The starting design is a nanobody (VHH) modelled against a GCN5-related N-acetyltransferase.

Target sequence: MAQPRLTIVPCTLAQANEYIRRYHRHHGPVRGHKFSLAVADESGQIRGVATIGRPVARGLDDGWTLEVTRVATDGCPNACSALYAAAWRAARALGYRRLVTYTLTTESGSSLLGAGYKCIGLAGGGTWNRPNCGRSRLDKHPLEKKLRWEVSDRRPYLQNEDVGGIIPNEA

Starting nanobody: QVQLQESGGGLVQAGGSLRLSCAASGSISSALYMGWYRQAPGKQREFVAISLFDKTYYAGSVKGRFTISRDNAKNTVYLQMNSLEPEDTAVYYCNVDQSFREYWGQGTQVTVSA

Predicted complex (target, then binder):
């Protein structure tokens, strides 16, 4: 069977959290939430969700940076990469310069690479985000080291001082 | 391919209002976002307003004066601009992101005289 055609669709925080609970036990509240996205197949079935908000690390919370704080899918091929790519496209459109997220050092970053993110390296602690791109995992995280992934717009005319007036706090 | 056509620009006195329209040549029902940007002479293009599905966001300089909306049946995005100021003078561009592709209109001029 061919891979399903995926479309990004609207998703409330409540809908995203409910979906995430199905694939992650003991999920805490999302800090600094800005928006949520879902991905659906041609039948309208939700195949994954993502939440995006302010960075947990205070050194990153500069008014220009967002973080993908949660990602969960049902294992649908390409669902994670579609969500990560759409998250960046939405964040950039809102005027943010950078979008970050984290994976455990033991997890594949293939969906992030496919979505154009770069691995920056190890980061101590950070968000409790534990992406679940197709498999349920016990949310028994240790304080393990994590990899930081980033995507940014390096075209200066899109990030000049005039765009800097774009509000991180939304109406 | 989606083509975007802005209309509704023109000359208006300060304190006045204009409504910009952006008509899309195809369905935009699955668009990730639709929005408006503007570029004044000698300046970089700047964000004005965006509709990320049903949530709306505004630049601080226009918040409370401008309203973005859309009519999915007509594949049209609107920008209602009230209490216009000379600083709002710019070419206004429509922007739509759909099917992982970004589309831009050619722009419509808005000129606000003192």
């Amino acid at each position: 069977m061919a891979q399903p055609r995926l479309t990004i669709v609207p998703c409330t925080l409540a809908q995203a959290n409910e979906y995430i609970r199905r694939y992650h036990r003991h999920h805490g509240p999302v800090r600094g939430h800005k928006f949520s996205l879902a991905v659906a197949d041609e039948s309208g079935q939700i195949r994954g969700v993502a939440t995006i908000g302010r960075p947990v690390a205070r050194g990153l919370d500069d008014g220009w940076t967002l973080e993908v704080t949660r990602v969960a899918t049902d294992g649908c091929p390409n669902a994670c990469s579609a969500l990560y790519a759409a998250a960046w496209r939405a964040a950039r459109a809102l005027g943010y310069r950078r979008l970050v997220t984290y994976t455990l050092t033991t997890e594949s970053g293939s969906s992030l690479l496919g979505a154009g993110y770069k691995c920056i390296g190890l980061a101590g602690g950070g968000t409790w985000n534990r992406p679940n791109c197709g498999r349920s995992r016990l949310d028994k995280h240790p304080l393990e080291k994590k990899l930081r992934w980033e995507v940014s717009d390096r075209r200066p005319y899109l990030q000049n001082e005039d765009v800097g007036g774009i509000i991180p706090n939304e109406a | 391919q989606v083509q975007l056509q802005e209309s509704g620009g023109g000359l208006v006195q300060a304190g006045g209002s204009l409504r910009l329209s952006c008509a899309a040549s195809g369905s935009i029902s699955s668009a990730l976002y639709m929005g408006w940007y503007r570029q004044a002479p000698g300046k970089q293009r700047e964000f004005v307003a965006i509709s990320l599905f049903d949530k709306t966001y505004y630049a601080g300089s226009v918040k409370g004066r401008f309203t973005i909306s859309r009519d999915n049946a007509k594949n049209t995005v609107y920008l209602q601009m009230n209490s216009l100021e000379p600083e709002d003078t710019a070419v206004y561009y429509c922007n739509v992101d759909q099917s992982f592709r970004e589309y831009w209109g050619q722009g419509t001029q808005v000129t606000v005289s003192a």

The nanobody sits across a target helix and the strands beside it. Its L32, Y33 and I50 cover helix residues A86, A90, A93 and L94, while its CDR2 loop reaches strand residues I8, V9, K34 and F35. In CDR3, D97 and E102 form salt bridges with target R89 and R92, respectively.

Every structure and binding change here is predicted by computation, not measured. Numbering runs sequentially along each chain, without an antibody scheme. Each variant is made from the best nanobody so far, called the reference, and compared with it.

Does Y to N at position 57 improve binding, given that this CDR2 tyrosine rests on target L94 and hydrogen-bonds to the backbone of target K34? No, predicted binding is far worse. No reliable pose emerges, perhaps because asparagine is too small and polar to cover the leucine.

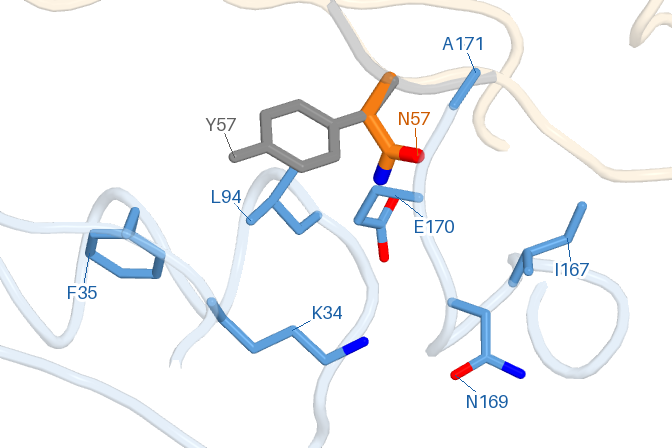
Y to N at position 57, overlaid on the reference pose near target K34 and L94, with the old side chain gray, the new one orange and target residues blue. Here and below, any dashes link polar atoms that lie close in one sampled model; the discussion ignores those that don't recur across predictions.

Do M to V at position 34, which has no steady contact, and Y to F at position 57, beside target K34 and L94, raise, lower or preserve binding? They raise predicted binding, and this variant becomes the reference. F57 gives up the hydrogen bond but lies against both target residues. In the shifted pose, binder K55 bonds to the target K34 backbone instead, and binder F100 gains target A85 and A86. The hydroxyl seems dispensable, though neither replacement can be credited alone.

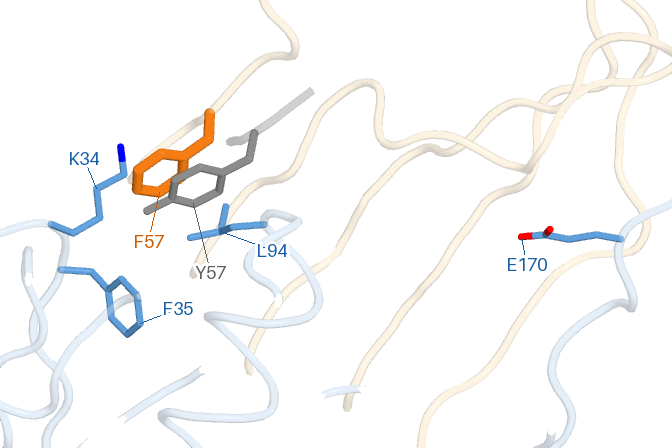
Y to F at position 57, with target K34, F35 and L94.

Any binding penalty from F to Y at position 53, F to L at position 100 and R to K at position 101? F53 covers target I8, V9 and P10, F100 spans target I8 and the helix, and R101 grazes target R89. Yes, a large predicted penalty. Y53 adds a hydrogen bond to the target I8 backbone, but the pose shifts, L100 keeps only target R89, and binder K55 loses its bond. These losses may outweigh the gain.

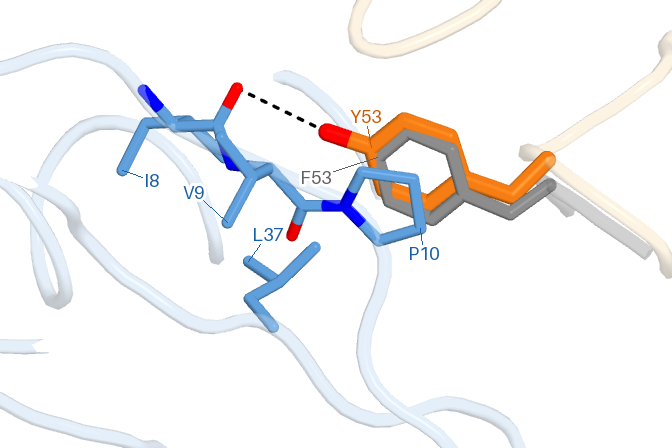
F to Y at position 53, with target I8, V9 and P10.

Does F to S at position 100 improve binding, when the phenylalanine touches target I8, A82, A85, A86 and R89? Yes, predicted binding improves, making this the reference. S100 hydrogen-bonds to target R89, and the pose shifts so that binder L32, Y37 and F47 settle against target R89, A93 and L94, respectively. Removing the bulky ring probably lets the rest of the nanobody sit better on the helix.

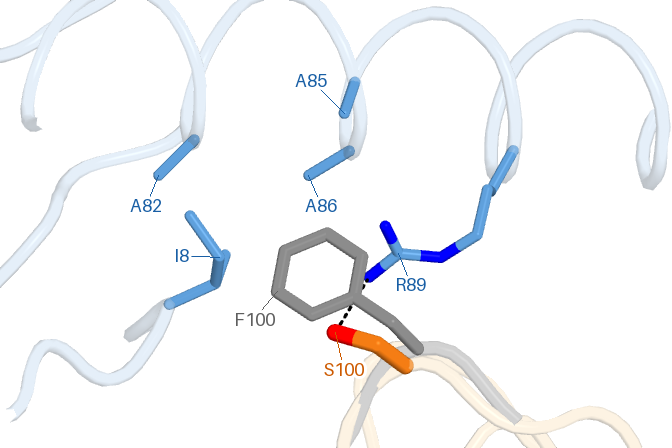
F to S at position 100, with target I8, A86 and R89.

Is binding raised, lowered or preserved by L to G at position 52 and F to L at position 53? L52 lies against target F35 and A90, and F53 against target I8, V9 and P10. Predicted binding falls sharply, with no dependable pose. Shrinking both side chains plausibly strips away too much hydrophobic contact.

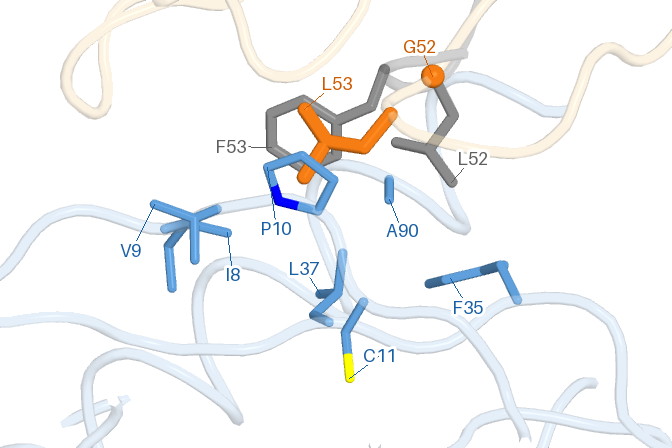
L to G at position 52 and F to L at position 53, overlaid on the reference pose near target I8, P10 and F35.

Any penalty from I to P at position 50, D to N at position 97 and S to R at position 100? I50 covers target A93 and L94, while the other two engage target R89. Yes, a heavy one is predicted, and the placement is uncertain. Proline may distort the backbone, and removing an acid while adding a positive charge should suit the target arginine poorly.

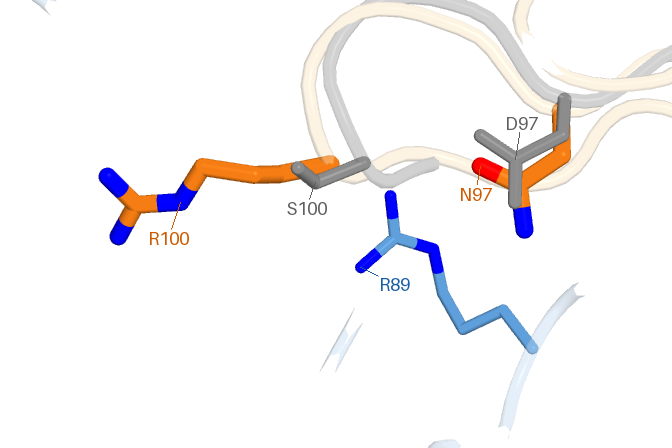
D to N at position 97 and S to R at position 100, overlaid on the reference pose near target R89.

Do K to R at position 55, S to F at position 100 and E to Q at position 102 improve binding? The old residues bond to target K34, R89 and R92, respectively. No, modelled binding is much worse. R55 bonds to target H33 instead, F100 and Q102 only brush the target, and binder Y37 and F47 lose their helix packing as the pose moves. Disrupted polar anchoring is a likely contributor.

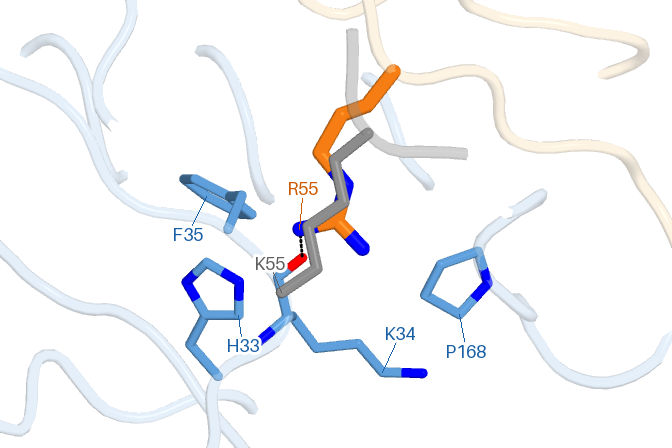
K to R at position 55, with target H33 and K34.

Which way does binding go with L to M at position 32, Y to R at position 33 and K to N at position 55? The CDR1 pair covers target A86, R89, A90 and A93, and K55 bonds to the target K34 backbone. Predicted binding drops steeply, leaving no trustworthy pose. A charged arginine facing alanines could be responsible, but its effect is not isolated.

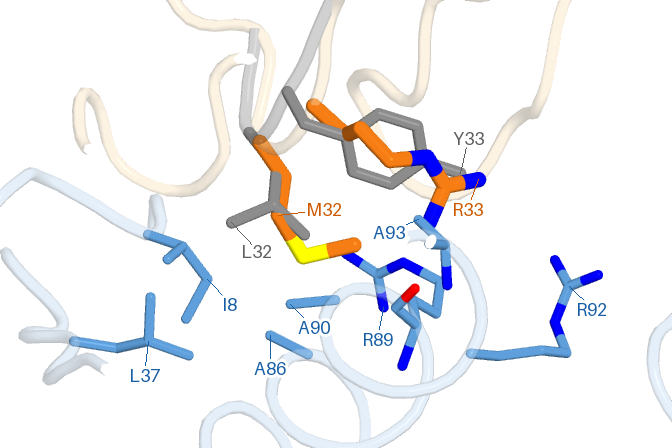
L to M at position 32 and Y to R at position 33, overlaid on the reference pose near target A86, R89 and A93.

Any cost to F to D at position 57, where the ring rests on target L94? Yes, a large computed cost. D57 scarcely reaches the leucine. As with asparagine, a short polar side chain seems a poor partner for this hydrophobic spot.

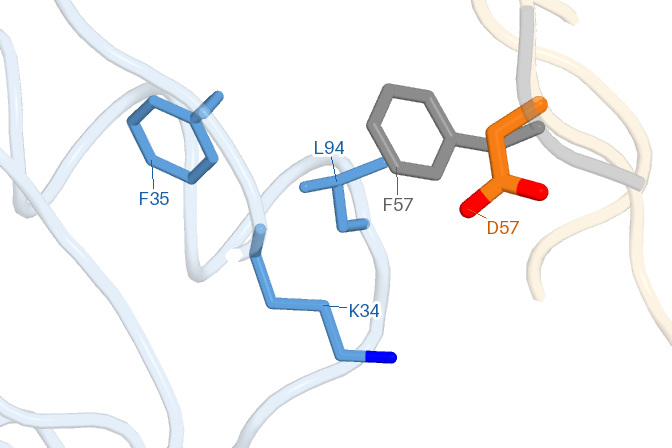
F to D at position 57, with target K34, F35 and L94.

Do I to F at position 50, over target A93 and L94, and L to I at position 52, over target F35 and A90, improve binding? No, they make predicted binding worse. F50 adds target A90, while I52 trades it for target L37. Binder K55 now leans on target K34 and F35 but loses its hydrogen bond. Shape apparently matters even among hydrophobic residues.

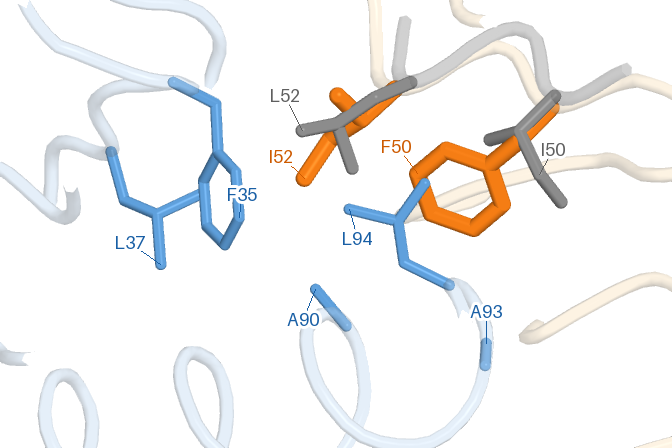
I to F at position 50 and L to I at position 52, with target F35, L37, A90 and L94.

Do L to T at position 32, L to I at position 52 and F to W at position 57 raise, lower or preserve binding? L32 touches target A86 and R89, L52 target F35 and A90, and F57 target L94. They lower predicted binding greatly. T32 makes only glancing contact, I52 trades target A90 for L94, and W57 extends to target loop residues P168 to E170. The pose shifts and binder Y37 and F47 lose their helix packing, which the loop contacts seem unable to replace.

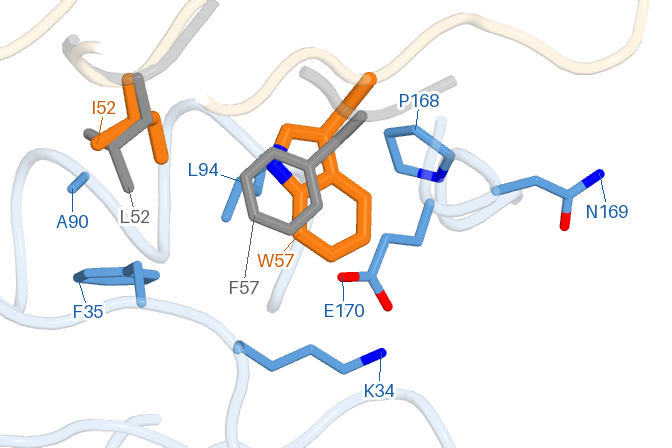
L to I at position 52 and F to W at position 57, with target F35, L94 and P168.

Any penalty from L to Q at position 32 alone, where leucine lies against target A86 and R89? Yes, a large one is predicted. Q32 hydrogen-bonds to target R89 and the A86 backbone and touches target I8, in a shifted pose. The new bonds may not repay the cost of burying a polar amide where leucine fits.

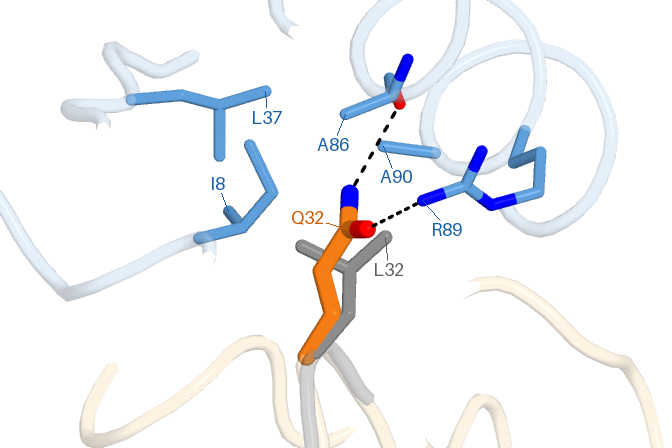
L to Q at position 32, with target I8, A86 and R89.

Do D to Q at position 97 and E to V at position 102, replacing the salt-bridge partners of target R89 and R92, improve binding? No, expected binding is far worse, and no convincing pose forms. Leaving both arginines without a countercharge is the likely reason.

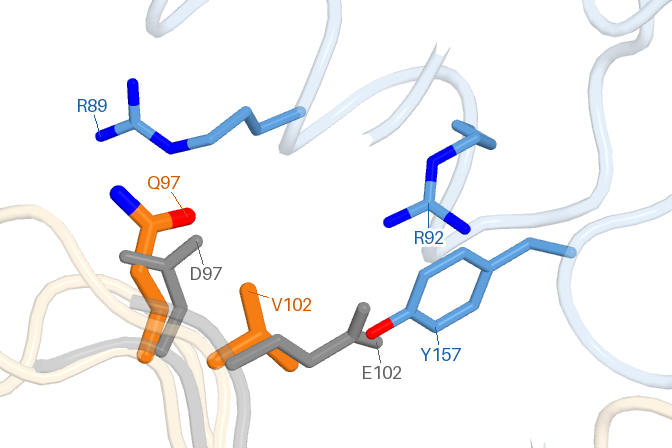
D to Q at position 97 and E to V at position 102, overlaid on the reference pose near target R89 and R92.

Does binding rise, fall or hold with only E to F at position 102, the partner of target R92? Predicted binding falls, though less than with both acids replaced. F102 finds no steady contact and the pose shifts, suggesting that the ring offers nothing in return for the salt bridge.

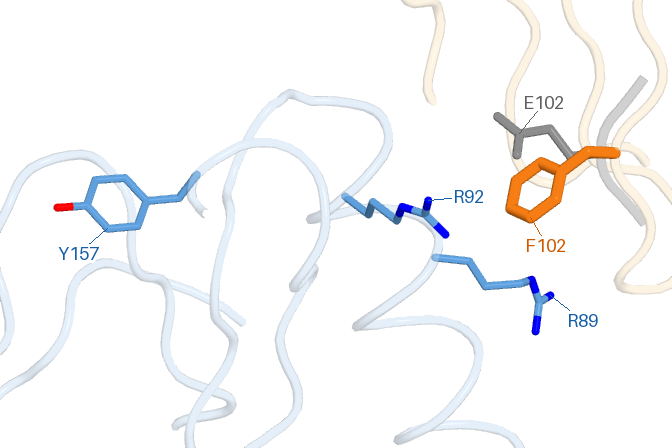
E to F at position 102, with target R89, R92 and Y157.

Any penalty from S to G at position 30, T to L at position 56 and S to D at position 99, where no old residue steadily touches the target? None; the prediction is a gain, and this variant becomes the reference. The new residues make no steady contact either. The pose shifts and binder E102 no longer holds its salt bridge, so the contacts do not explain the improvement.

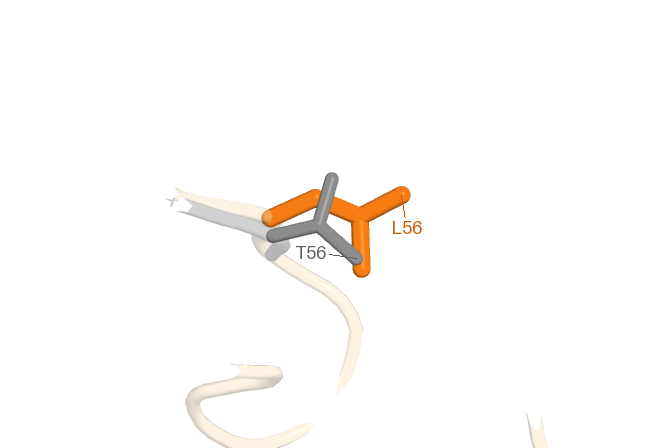
T to L at position 56, with no target residue close enough to draw.

Do F to Y at position 53, D to T at position 97 and E to D at position 102 improve binding? F53 covers target I8 to P10, D97 pairs with target R89, and E102 now lacks a steady partner. No, predicted binding is far worse, with the pose unresolved. The lost charge at 97 or the added hydroxyl at 53 could each contribute.

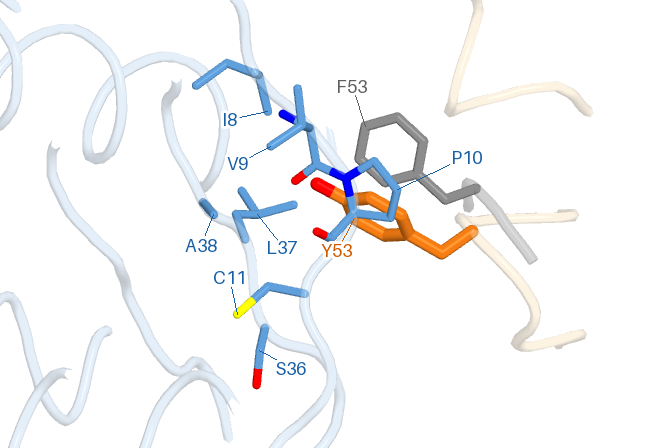
F to Y at position 53, overlaid on the reference pose near target I8, V9 and P10.

Is binding raised, lowered or preserved by L to F at position 52, F to Y at position 57 and S to N at position 100? L52 meets target F35 and A90, F57 target L94, and S100 target R89. Modelled binding is much lower. All three keep their partners and Y57 adds a bond to the target K34 backbone, although the pose shifts. The contacts leave this drop unexplained.

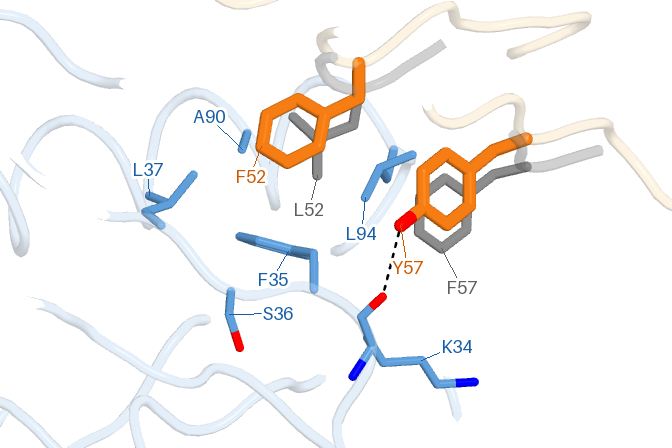
L to F at position 52 and F to Y at position 57, with target K34, F35, A90 and L94.

Any penalty from D to F at position 97 and S to G at position 100, both partners of target R89, together with E to S at position 102, which lacks steady contact? Yes, a severe predicted penalty, with no reliable placement. The loss of polar partners for that arginine probably contributes.

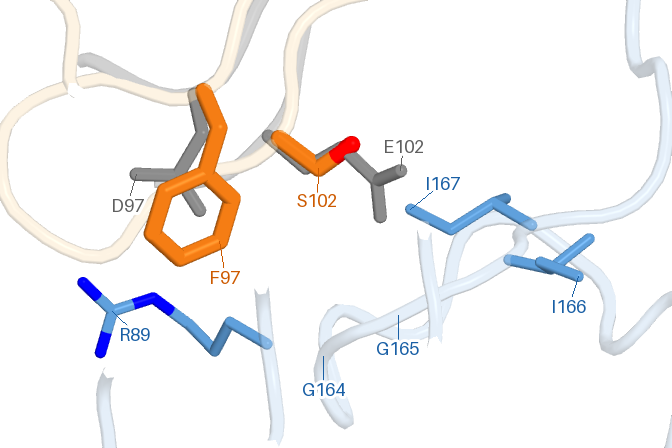
D to F at position 97 and E to S at position 102, overlaid on the reference pose near target R89 and I166.

The best design overall carries V34, F57, S100, G30, L56 and D99. It has a confidently modelled interface and is predicted to bind far better than the start.

Its sequence: QVQLQESGGGLVQAGGSLRLSCAASGSISGALYVGWYRQAPGKQREFVAISLFDKLFYAGSVKGRFTISRDNAKNTVYLQMNSLEPEDTAVYYCNVDQDSREYWGQGTQVTVSA

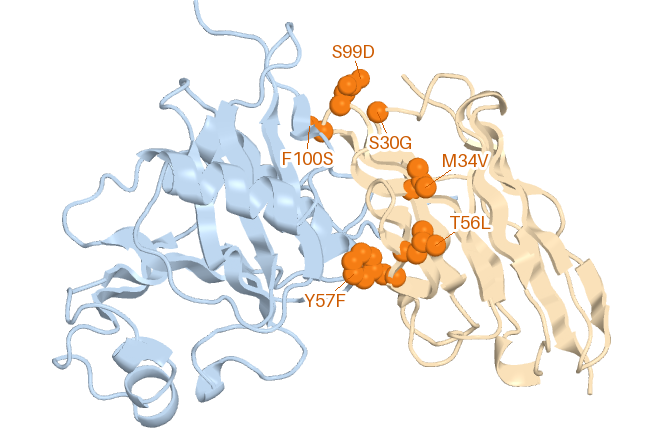
The whole final complex, with the target pale blue, the binder pale orange and side chains that differ from the start as orange spheres.

What does this target want from a binder? The predictions favor a closely fitted hydrophobic face. Binder L32, Y33, I50 and F57, supported by framework Y37 and F47, cover the target helix from A86 to L94, while binder L52 and F53 cover target F35 and I8 to P10. The favored polar residues are an acid at 97 and a small serine at 100, both facing target R89, and a lysine at 55 for the target K34 backbone. Glutamate at 102 is preferred to phenylalanine, although its salt bridge does not persist.

The predictions disfavor polar replacements at 32, short polar side chains at 57 and a bulky ring at 100. Less certainly, because these replacements come in combinations, they also disfavor reshaping 50, 52 or 53 and removing the charge at 97. Extra hydrogen bonds or contacts with the target's end loop do not by themselves mean better predicted binding.